# Nanobody substitutions against a ParE-like toxin

The surface in question belongs to a ParE-like toxin domain from a bacterial type II toxin-antitoxin system. It takes in the N-terminal tail, the strand that follows and the neighboring helices, where hydrophobic side chains lie among charged ones. The binder was a 122-residue nanobody (VHH).

Target sequence: MTKVTHVTQTPSFKKAVKKLHKNQKSDLDKAVKELIKNPLLGEPKKGDLAFMRVYKFKMIKQLTLLGYCYEDDAVVLELLTFGSHENFYRDAKKLL

Starting nanobody: QVQLQESGGGLVQPGGSLRLSCAASGFTIINAWMYWVRQAPGEGREWVSVINMDGNEMIYADSVKGRFTIARDNVKNTLYLLMDSLKSDDTAVYYCAAKVYTPGEYTLKYHWGQGTQVTVSS

Predicted structure:
Amino acid sequence: MTKVTHVTQTPSFKKAVKKLHKNQKSDLDKAVKELIKNPLLGEPKKGDLAFMRVYKFKMIKQLTLLGYCYEDDAVVLELLTFGSHENFYRDAKKLL
Amino acid sequence: QVQLQESGGGLVQPGGSLRLSCAASGFTIINAWMYWVRQAPGEGREWVSVINMDGNEMIYADSVKGRFTIARDNVKNTLYLLMDSLKSDDTAVYYCAAKVYTPGEYTLKYHWGQGTQVTVSS
């Protein structure tokens, strides 16, 4: 059973969600639900992005990267940003 | 508005059975982890059982394994606790609780019911 008790979002994540259509939001819901079940599913990143994990999923047939962080002792899942590969990493570096 | 309303508590003899119900409104239970939690007089709250969002994983506290069954009815949007082989130390207020995910908003929040009294006494 999942340890996650809360899910938070950055302003960047909230802004990106506002641009999505209903079908895209539904696919994002599926991805977030999987991370709530197991927040260790995403690949931990290295270097200046070591604060985050990246979970890959399909959003209307398009490979999408979801950046998040999870602190096991805080039991909070923080959703950082999402997008296509190049857009995702450009946007993720802006969180620094 | 999320609401959870328990019912089905009462007075029962040792070895008896009860079925508790928790009617949910303001969300669909397929978007929540649903819990039963109990509180005996003078004690802290003790988790009893949980069923996940998919309805395919049910977990029980050791104190109730083999005697209690958690179940849900997605059409009625209702959670159940089937209690068999009741003992005096099962006497408690039983609360329904939910860890509710809100689709489209990507949030997770706890909600609690009011509780229903179960008394096991001869």

All structures and binding changes here were predicted by computation, not observed in experiments. Residues are numbered sequentially along each chain, not by an antibody scheme. Each step was made on the baseline, meaning the best design up to that point. The starting nanobody could not be placed on the toxin with confidence.

## The three CDR loops

The first step was D54W+L108H, in CDR2 and CDR3. Without a reliable starting pose, neither old residue had assignable contacts. Following the pair, predicted binding was reduced, and the start remained the baseline. The variant's placement was also uncertain, so contacts could not explain the loss, and neither substitution could be singled out.

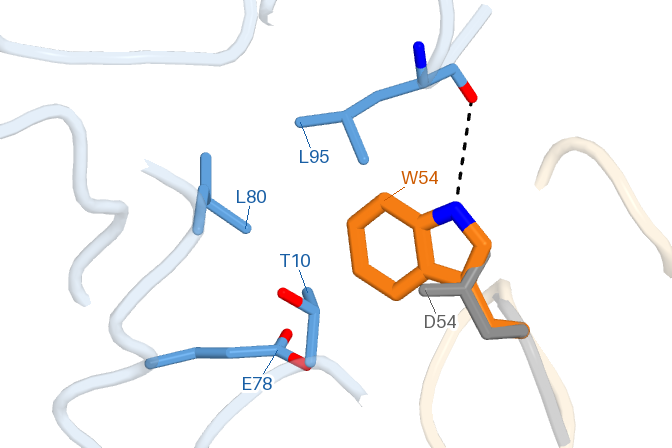
D54W near target Thr10, Glu78, Leu80 and Leu95, with the old binder laid onto the new pose (old side chain gray, new orange, target residues blue). Throughout, dashed lines are the polar contacts of just the one model drawn; the text follows the consensus of the predictions, so the two can differ.

W33E replaced a CDR1 tryptophan, its contacts likewise unknown, with an acid. The prediction flagged a large affinity gain, and this became the baseline. The nanobody now had a defined pose, with Glu33 against target Met1 and hydrogen-bonded to the backbone of Thr2. A smaller, negative side chain plausibly suited a site near the toxin's N-terminus and Lys37.

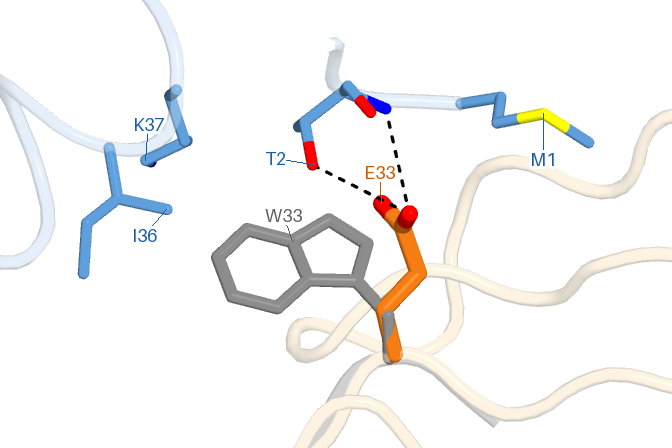
W33E with target Met1, Thr2, Ile36 and Lys37.

P103Y changed a CDR3 proline that only grazed target Asp29. It was predicted to strongly disfavor complex formation and was dropped. Tyr103 lay against Asp29, binder Tyr106 gained a hydrogen bond to that residue and contact with target Leu79, and binder Met53 reached target Lys37. However, binder Tyr101 and the Gly104 backbone both lost their hydrogen bonds to Asp29. Proline's rigidity may have held the loop in a shape worth more than the added contacts.

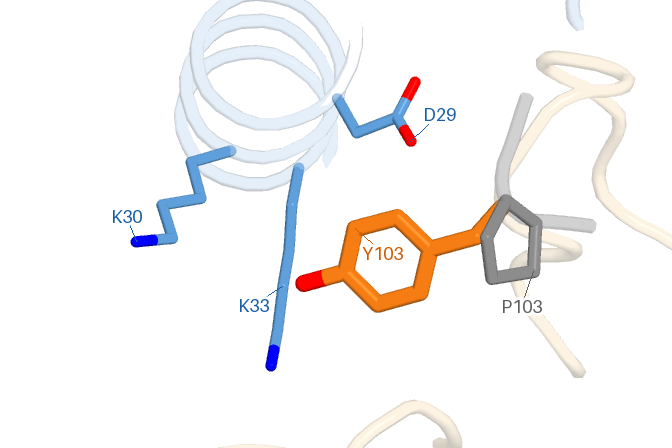
P103Y with target Asp29, Lys30 and Lys33.

## Beside the N-terminal tail

Y110T shortened a CDR3 residue that rested on target Thr5. Introduced into this binder, it was a predicted improvement and was carried forward. Thr110 hardly reached Thr5, but binder Glu33 gained packing with target Thr2, and binder Tyr106 with target Lys25. Removing the ring may have let the rest of the interface settle closer.

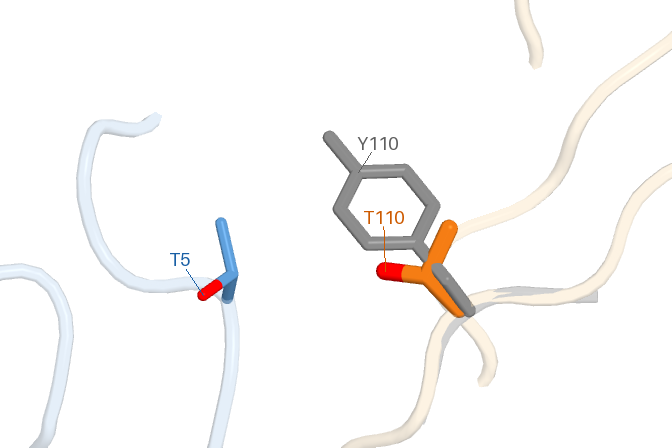
Y110T with target Thr5.

I59V trimmed a CDR2 side chain in marginal contact with target Met1. Following this substitution, computed binding was essentially unaltered, and Ile59 stayed. Valine made no lasting contact, suggesting that the original one contributed little.

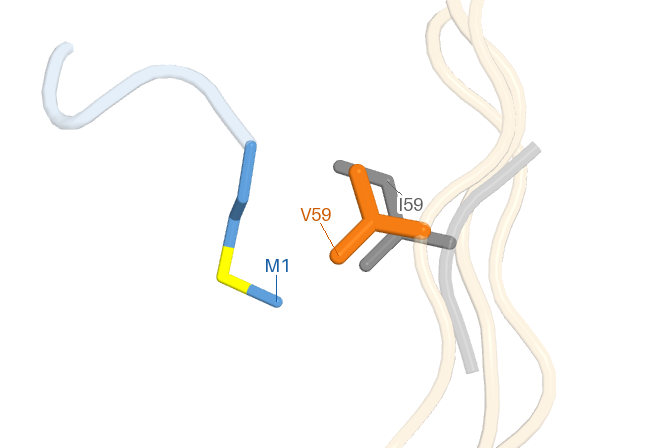
I59V with target Met1.

## CDR3 against the helices

Y106D put an acid in place of a ring that contacted target Phe13, Val17, Lys25, Leu28 and Asp29. Tyr106 also hydrogen-bonded to the Lys25 backbone and, through its own backbone, to target Gln9. A large affinity loss was predicted, and the baseline stood. No reliable pose remained, probably because a short, charged side chain could not fill this largely hydrophobic pocket.

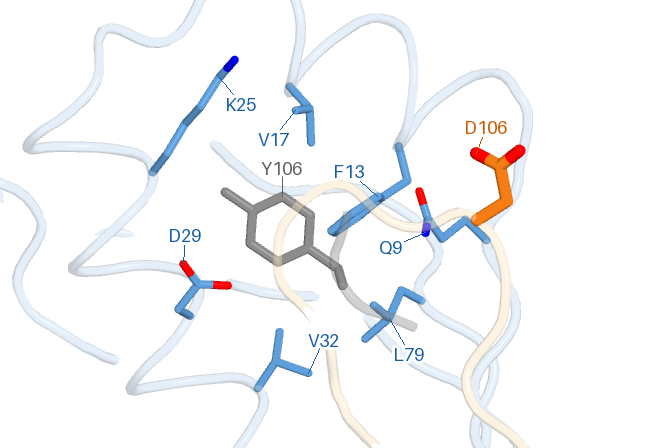
Y106D laid onto the earlier design's pose, with target Gln9, Phe13, Val17, Lys25 and Asp29.

Y106R+T110S changed the same tyrosine along with the threonine that skimmed target Thr5. The pair was expected to strongly disfavor complex formation and was not kept. The variant could not be placed confidently. Putting arginine's charge among hydrophobic residues seemed the likelier cause, although T110S was never tested alone.

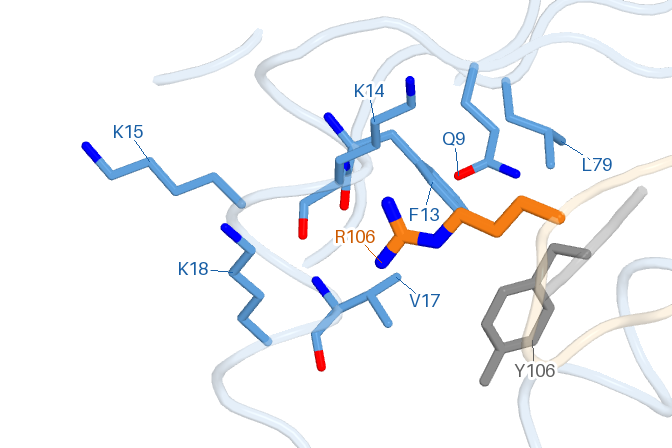
Y106R laid onto the earlier design's pose, with target Gln9, Phe13, Lys14, Lys15, Val17 and Lys18.

Y101S removed another CDR3 ring, which lay along target Asp29, Val32, Lys33 and Ile36 and hydrogen-bonded to Asp29. In this binder it was a major predicted setback, so Tyr101 stayed. The pose became uncertain. Serine kept a hydroxyl but presumably lacked the reach and surface to cover the helix.

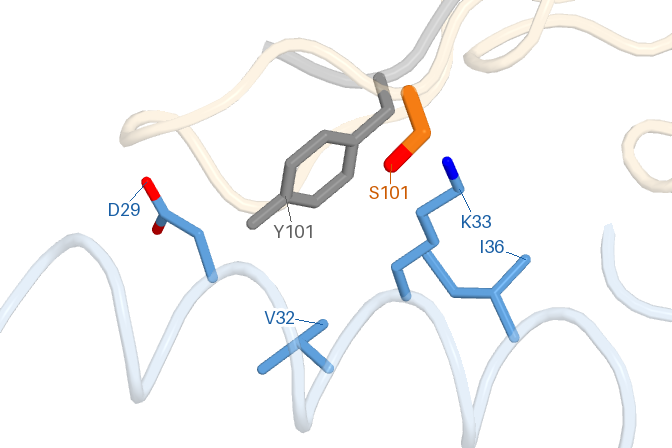
Y101S with target Asp29, Val32, Lys33 and Ile36.

## Across the tail and the helices

E33R reversed the charge of the CDR1 residue that touched target Met1 and Thr2 and hydrogen-bonded to the latter's backbone and side chain. Following the reversal, modelled binding was sharply reduced, and Glu33 was retained. Arg33 still touched Met1 and bonded to the backbone of target Val4, but the pose shifted. Binder Tyr35 and Trp47 came off Met1, and binder Lys99 lost its bond to Thr2. A long, positive side chain apparently fitted this site poorly.

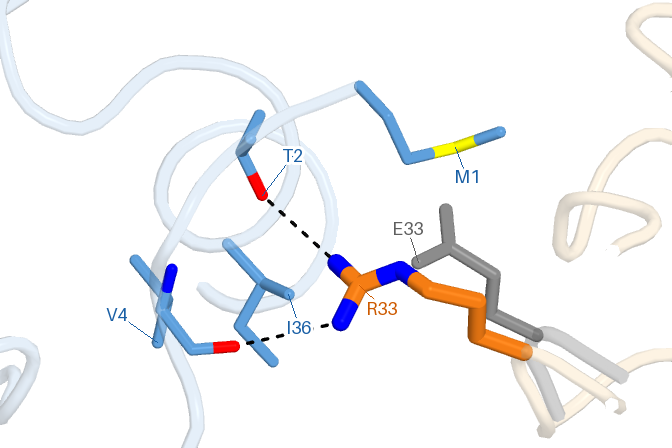
E33R with target Met1, Thr2, Val4 and Ile36.

K99L+Y106F made two CDR3 residues less polar. Lys99 had contacted target Thr5 and bonded to the Thr2 backbone, while Tyr106 occupied the helical pocket and bonded to the target's Lys25 backbone. The prediction flagged an affinity gain, and both substitutions entered the baseline.

Leu99 kept the Thr5 contact, and Phe106 kept the pocket contacts and the backbone bond to target Gln9. Both side-chain hydrogen bonds disappeared, as did contacts of binder Val50 with target Met1 and binder Leu108 with target His6. Those bonds may not have repaid the cost of taking polar groups out of water, but the gain could not be assigned to either substitution alone.

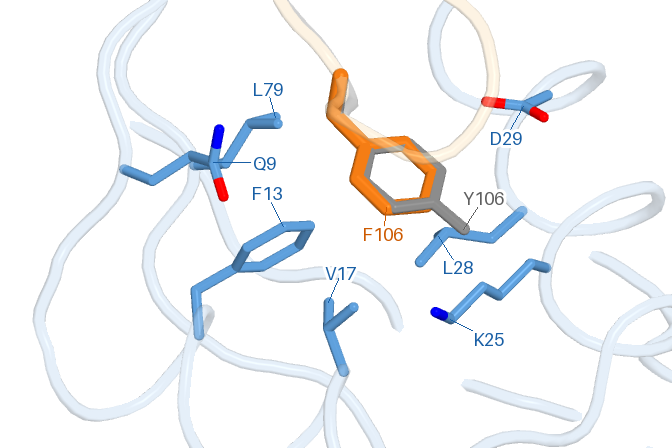
Y106F with target Gln9, Phe13, Val17, Lys25, Leu28 and Asp29.

Y101H put a smaller ring where tyrosine spanned the target helix from Asp29 to Ile36. It was predicted to heavily disfavor complex formation and was set aside. No dependable pose emerged. Histidine was probably too short and polar to reproduce both the packing and the Asp29 bond.

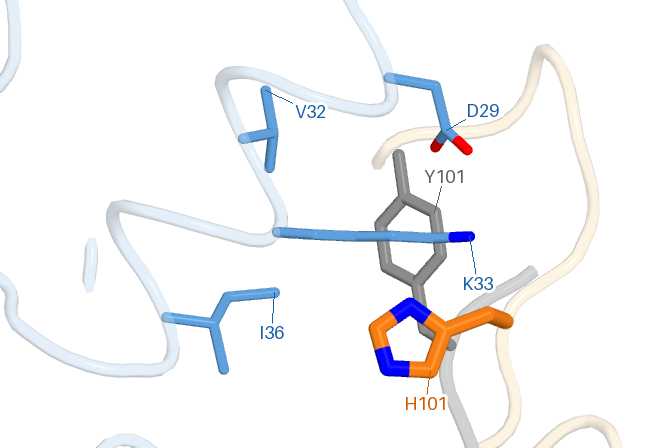
Y101H with target Asp29, Val32, Lys33 and Ile36.

I59T placed a polar residue where isoleucine brushed target Met1. Introduced here, it was a neutral change for predicted binding, leaving the baseline as it was. Like valine, threonine had no persistent partner, consistent with a peripheral position.

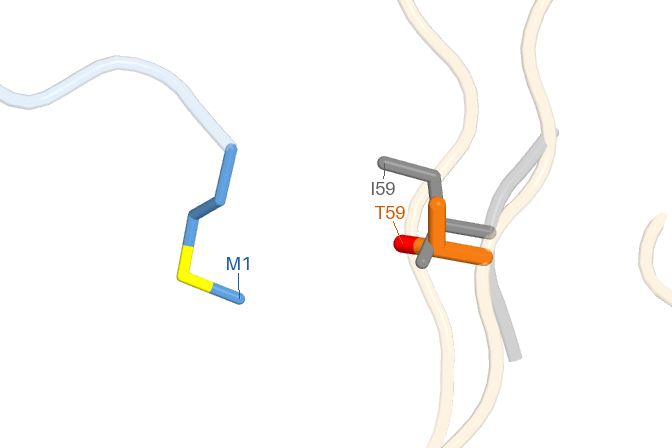
I59T with target Met1.

Y101K exchanged the tyrosine on the target helix, bonded to Asp29, for a flexible cation. Following this, predicted binding fell steeply, and the variant was dropped. Lysine could in principle pair with Asp29, yet no reliable pose formed. Opposite charge seemed a poor replacement for the ring's flat surface.

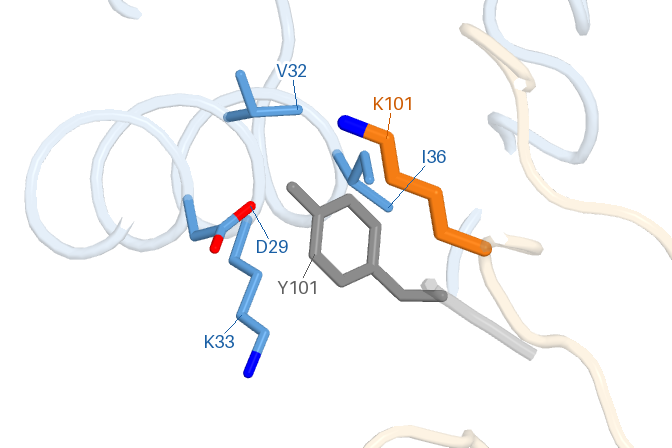
Y101K laid onto the earlier design's pose, with target Asp29, Val32, Lys33 and Ile36.

E33F+F106M replaced the acid bonded to target Thr2 and the ring in the helical pocket. The computation flagged a large affinity loss, and neither was kept. Phe33 touched target Met1, Thr2 and Lys37 without hydrogen bonds, and Met1 traded binder Trp47 for Val50, Glu57 and Ile59. Met106 still reached target Phe13, Val17 and Leu28 but lost Lys25, Asp29 and the Gln9 bond. Either substitution, or both, could have been responsible.

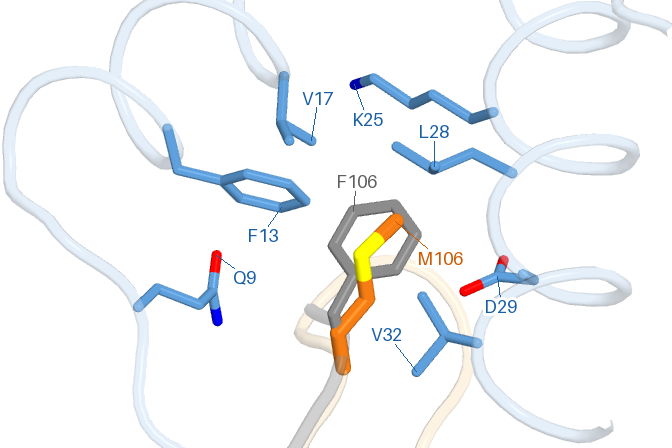
F106M with target Gln9, Phe13, Val17, Lys25, Leu28 and Asp29.

Y101W enlarged the ring lying on target Asp29, Val32, Lys33 and Ile36. It was expected to strongly disfavor the complex, and tyrosine stayed. Trp101 preserved those contacts, bonded to Asp29 and added target Val7, while binder Leu99 and Leu108 picked up target Thr2 and His6, respectively. However, the binder's Gly104 backbone lost its bond to Asp29, as it had with P103Y. The bulkier ring may have distorted the loop.

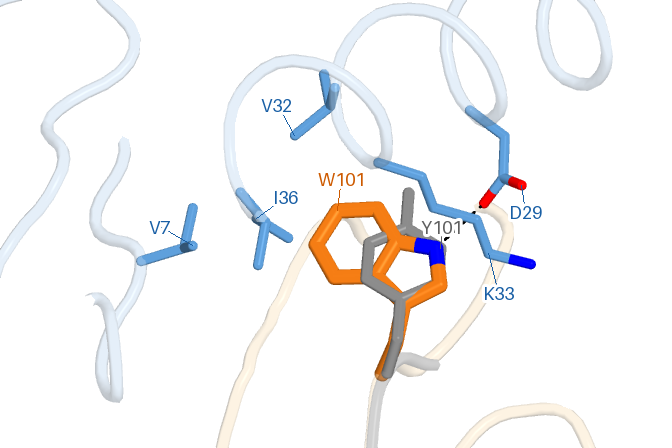
Y101W with target Val7, Asp29, Val32, Lys33 and Ile36.

## The tail and the first strand

E33D shortened the acid that hydrogen-bonded to target Thr2. In this binder it was a neutral change for computed binding, and Glu33 remained. Asp33 only grazed Met1 and Thr2, and Met1 gained binder Ile59 while losing Trp47. Since the hydrogen bonds vanished at no clear cost, negative charge or modest size probably mattered more here.

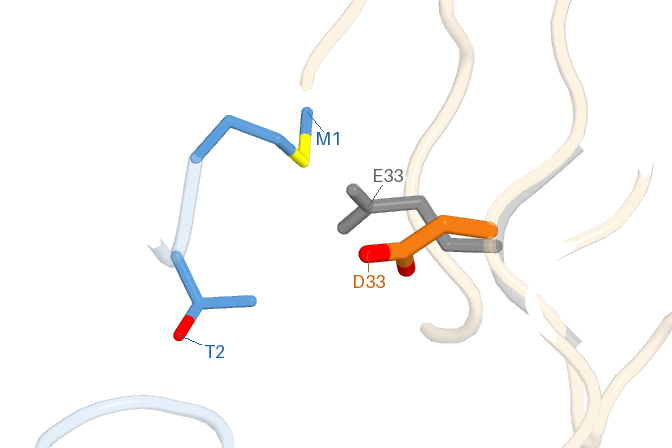
E33D with target Met1 and Thr2.

I59Y put a large ring at the position that skimmed target Met1. Following it, predicted binding was about the same, and the baseline held. Tyr59 also made only glancing contact, though binder Val50 regained Met1. Position 59 seemed to have room to spare.

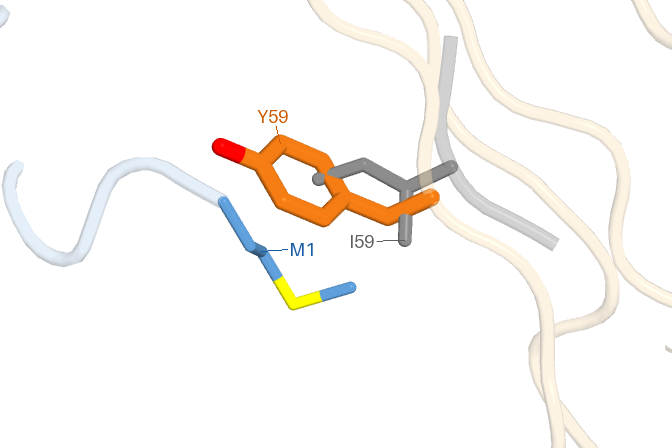
I59Y with target Met1.

L108I altered the branching of a CDR3 side chain touching target Val4, Thr5, Val7 and Ile36. The prediction flagged little change in affinity, so leucine stayed. Ile108 exchanged Val4 for His6 and kept the others, while binder Leu99 gained target Thr2. Either aliphatic shape appeared adequate for this patch.

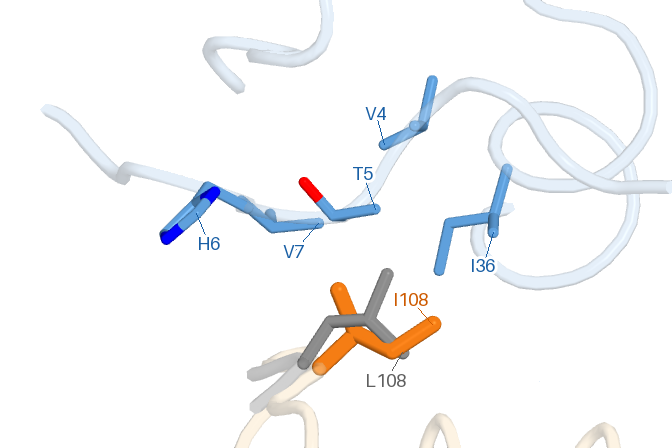
L108I with target Val4, Thr5, His6, Val7 and Ile36.

## The whole interface

The best design carried W33E+K99L+Y106F+Y110T. It ranked far above the start in predicted binding and had a confidently modelled interface.

Final nanobody: QVQLQESGGGLVQPGGSLRLSCAASGFTIINAEMYWVRQAPGEGREWVSVINMDGNEMIYADSVKGRFTIARDNVKNTLYLLMDSLKSDDTAVYYCAALVYTPGEFTLKTHWGQGTQVTVSS

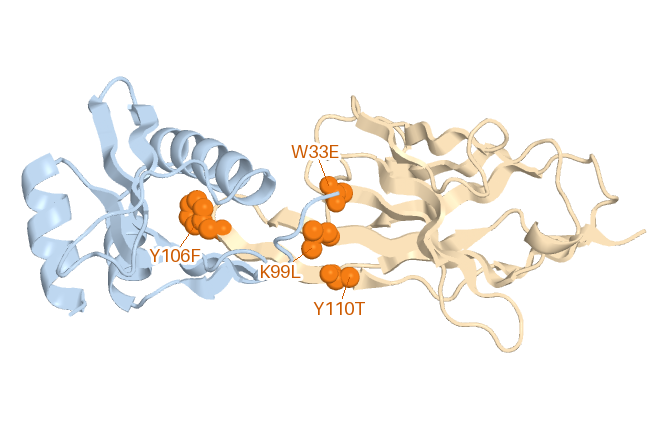
The final complex, with the target pale blue, the binder pale orange and side chains that differ from the start as orange spheres.

The predictions favored two CDR3 aromatics against the toxin's helices: tyrosine at 101, covering Val32, Lys33 and Ile36 while bonding to Asp29, and phenylalanine or tyrosine at 106, against Phe13, Val17 and Leu28. They also favored keeping Pro103 and the loop's backbone bonds, from binder Gly104 to target Asp29 and from binder Glu105 and Phe106 to target Gln9.

Along the tail and strand, they favored an acid at binder position 33, leucine or isoleucine at 108, and threonine over tyrosine at 110. Leu99 was supported only in combination with Phe106, and position 59 was tolerant. Binder Tyr35 and Trp47 on target Met1, Asn31 and Met53 on target Lys33, and the Asp54 salt bridge to target Lys37 completed the interface, though none was tested alone.

The predictions argued against bulky or positive residues at 33, charge at 106 and every replacement tried for Tyr101, even one that added contacts.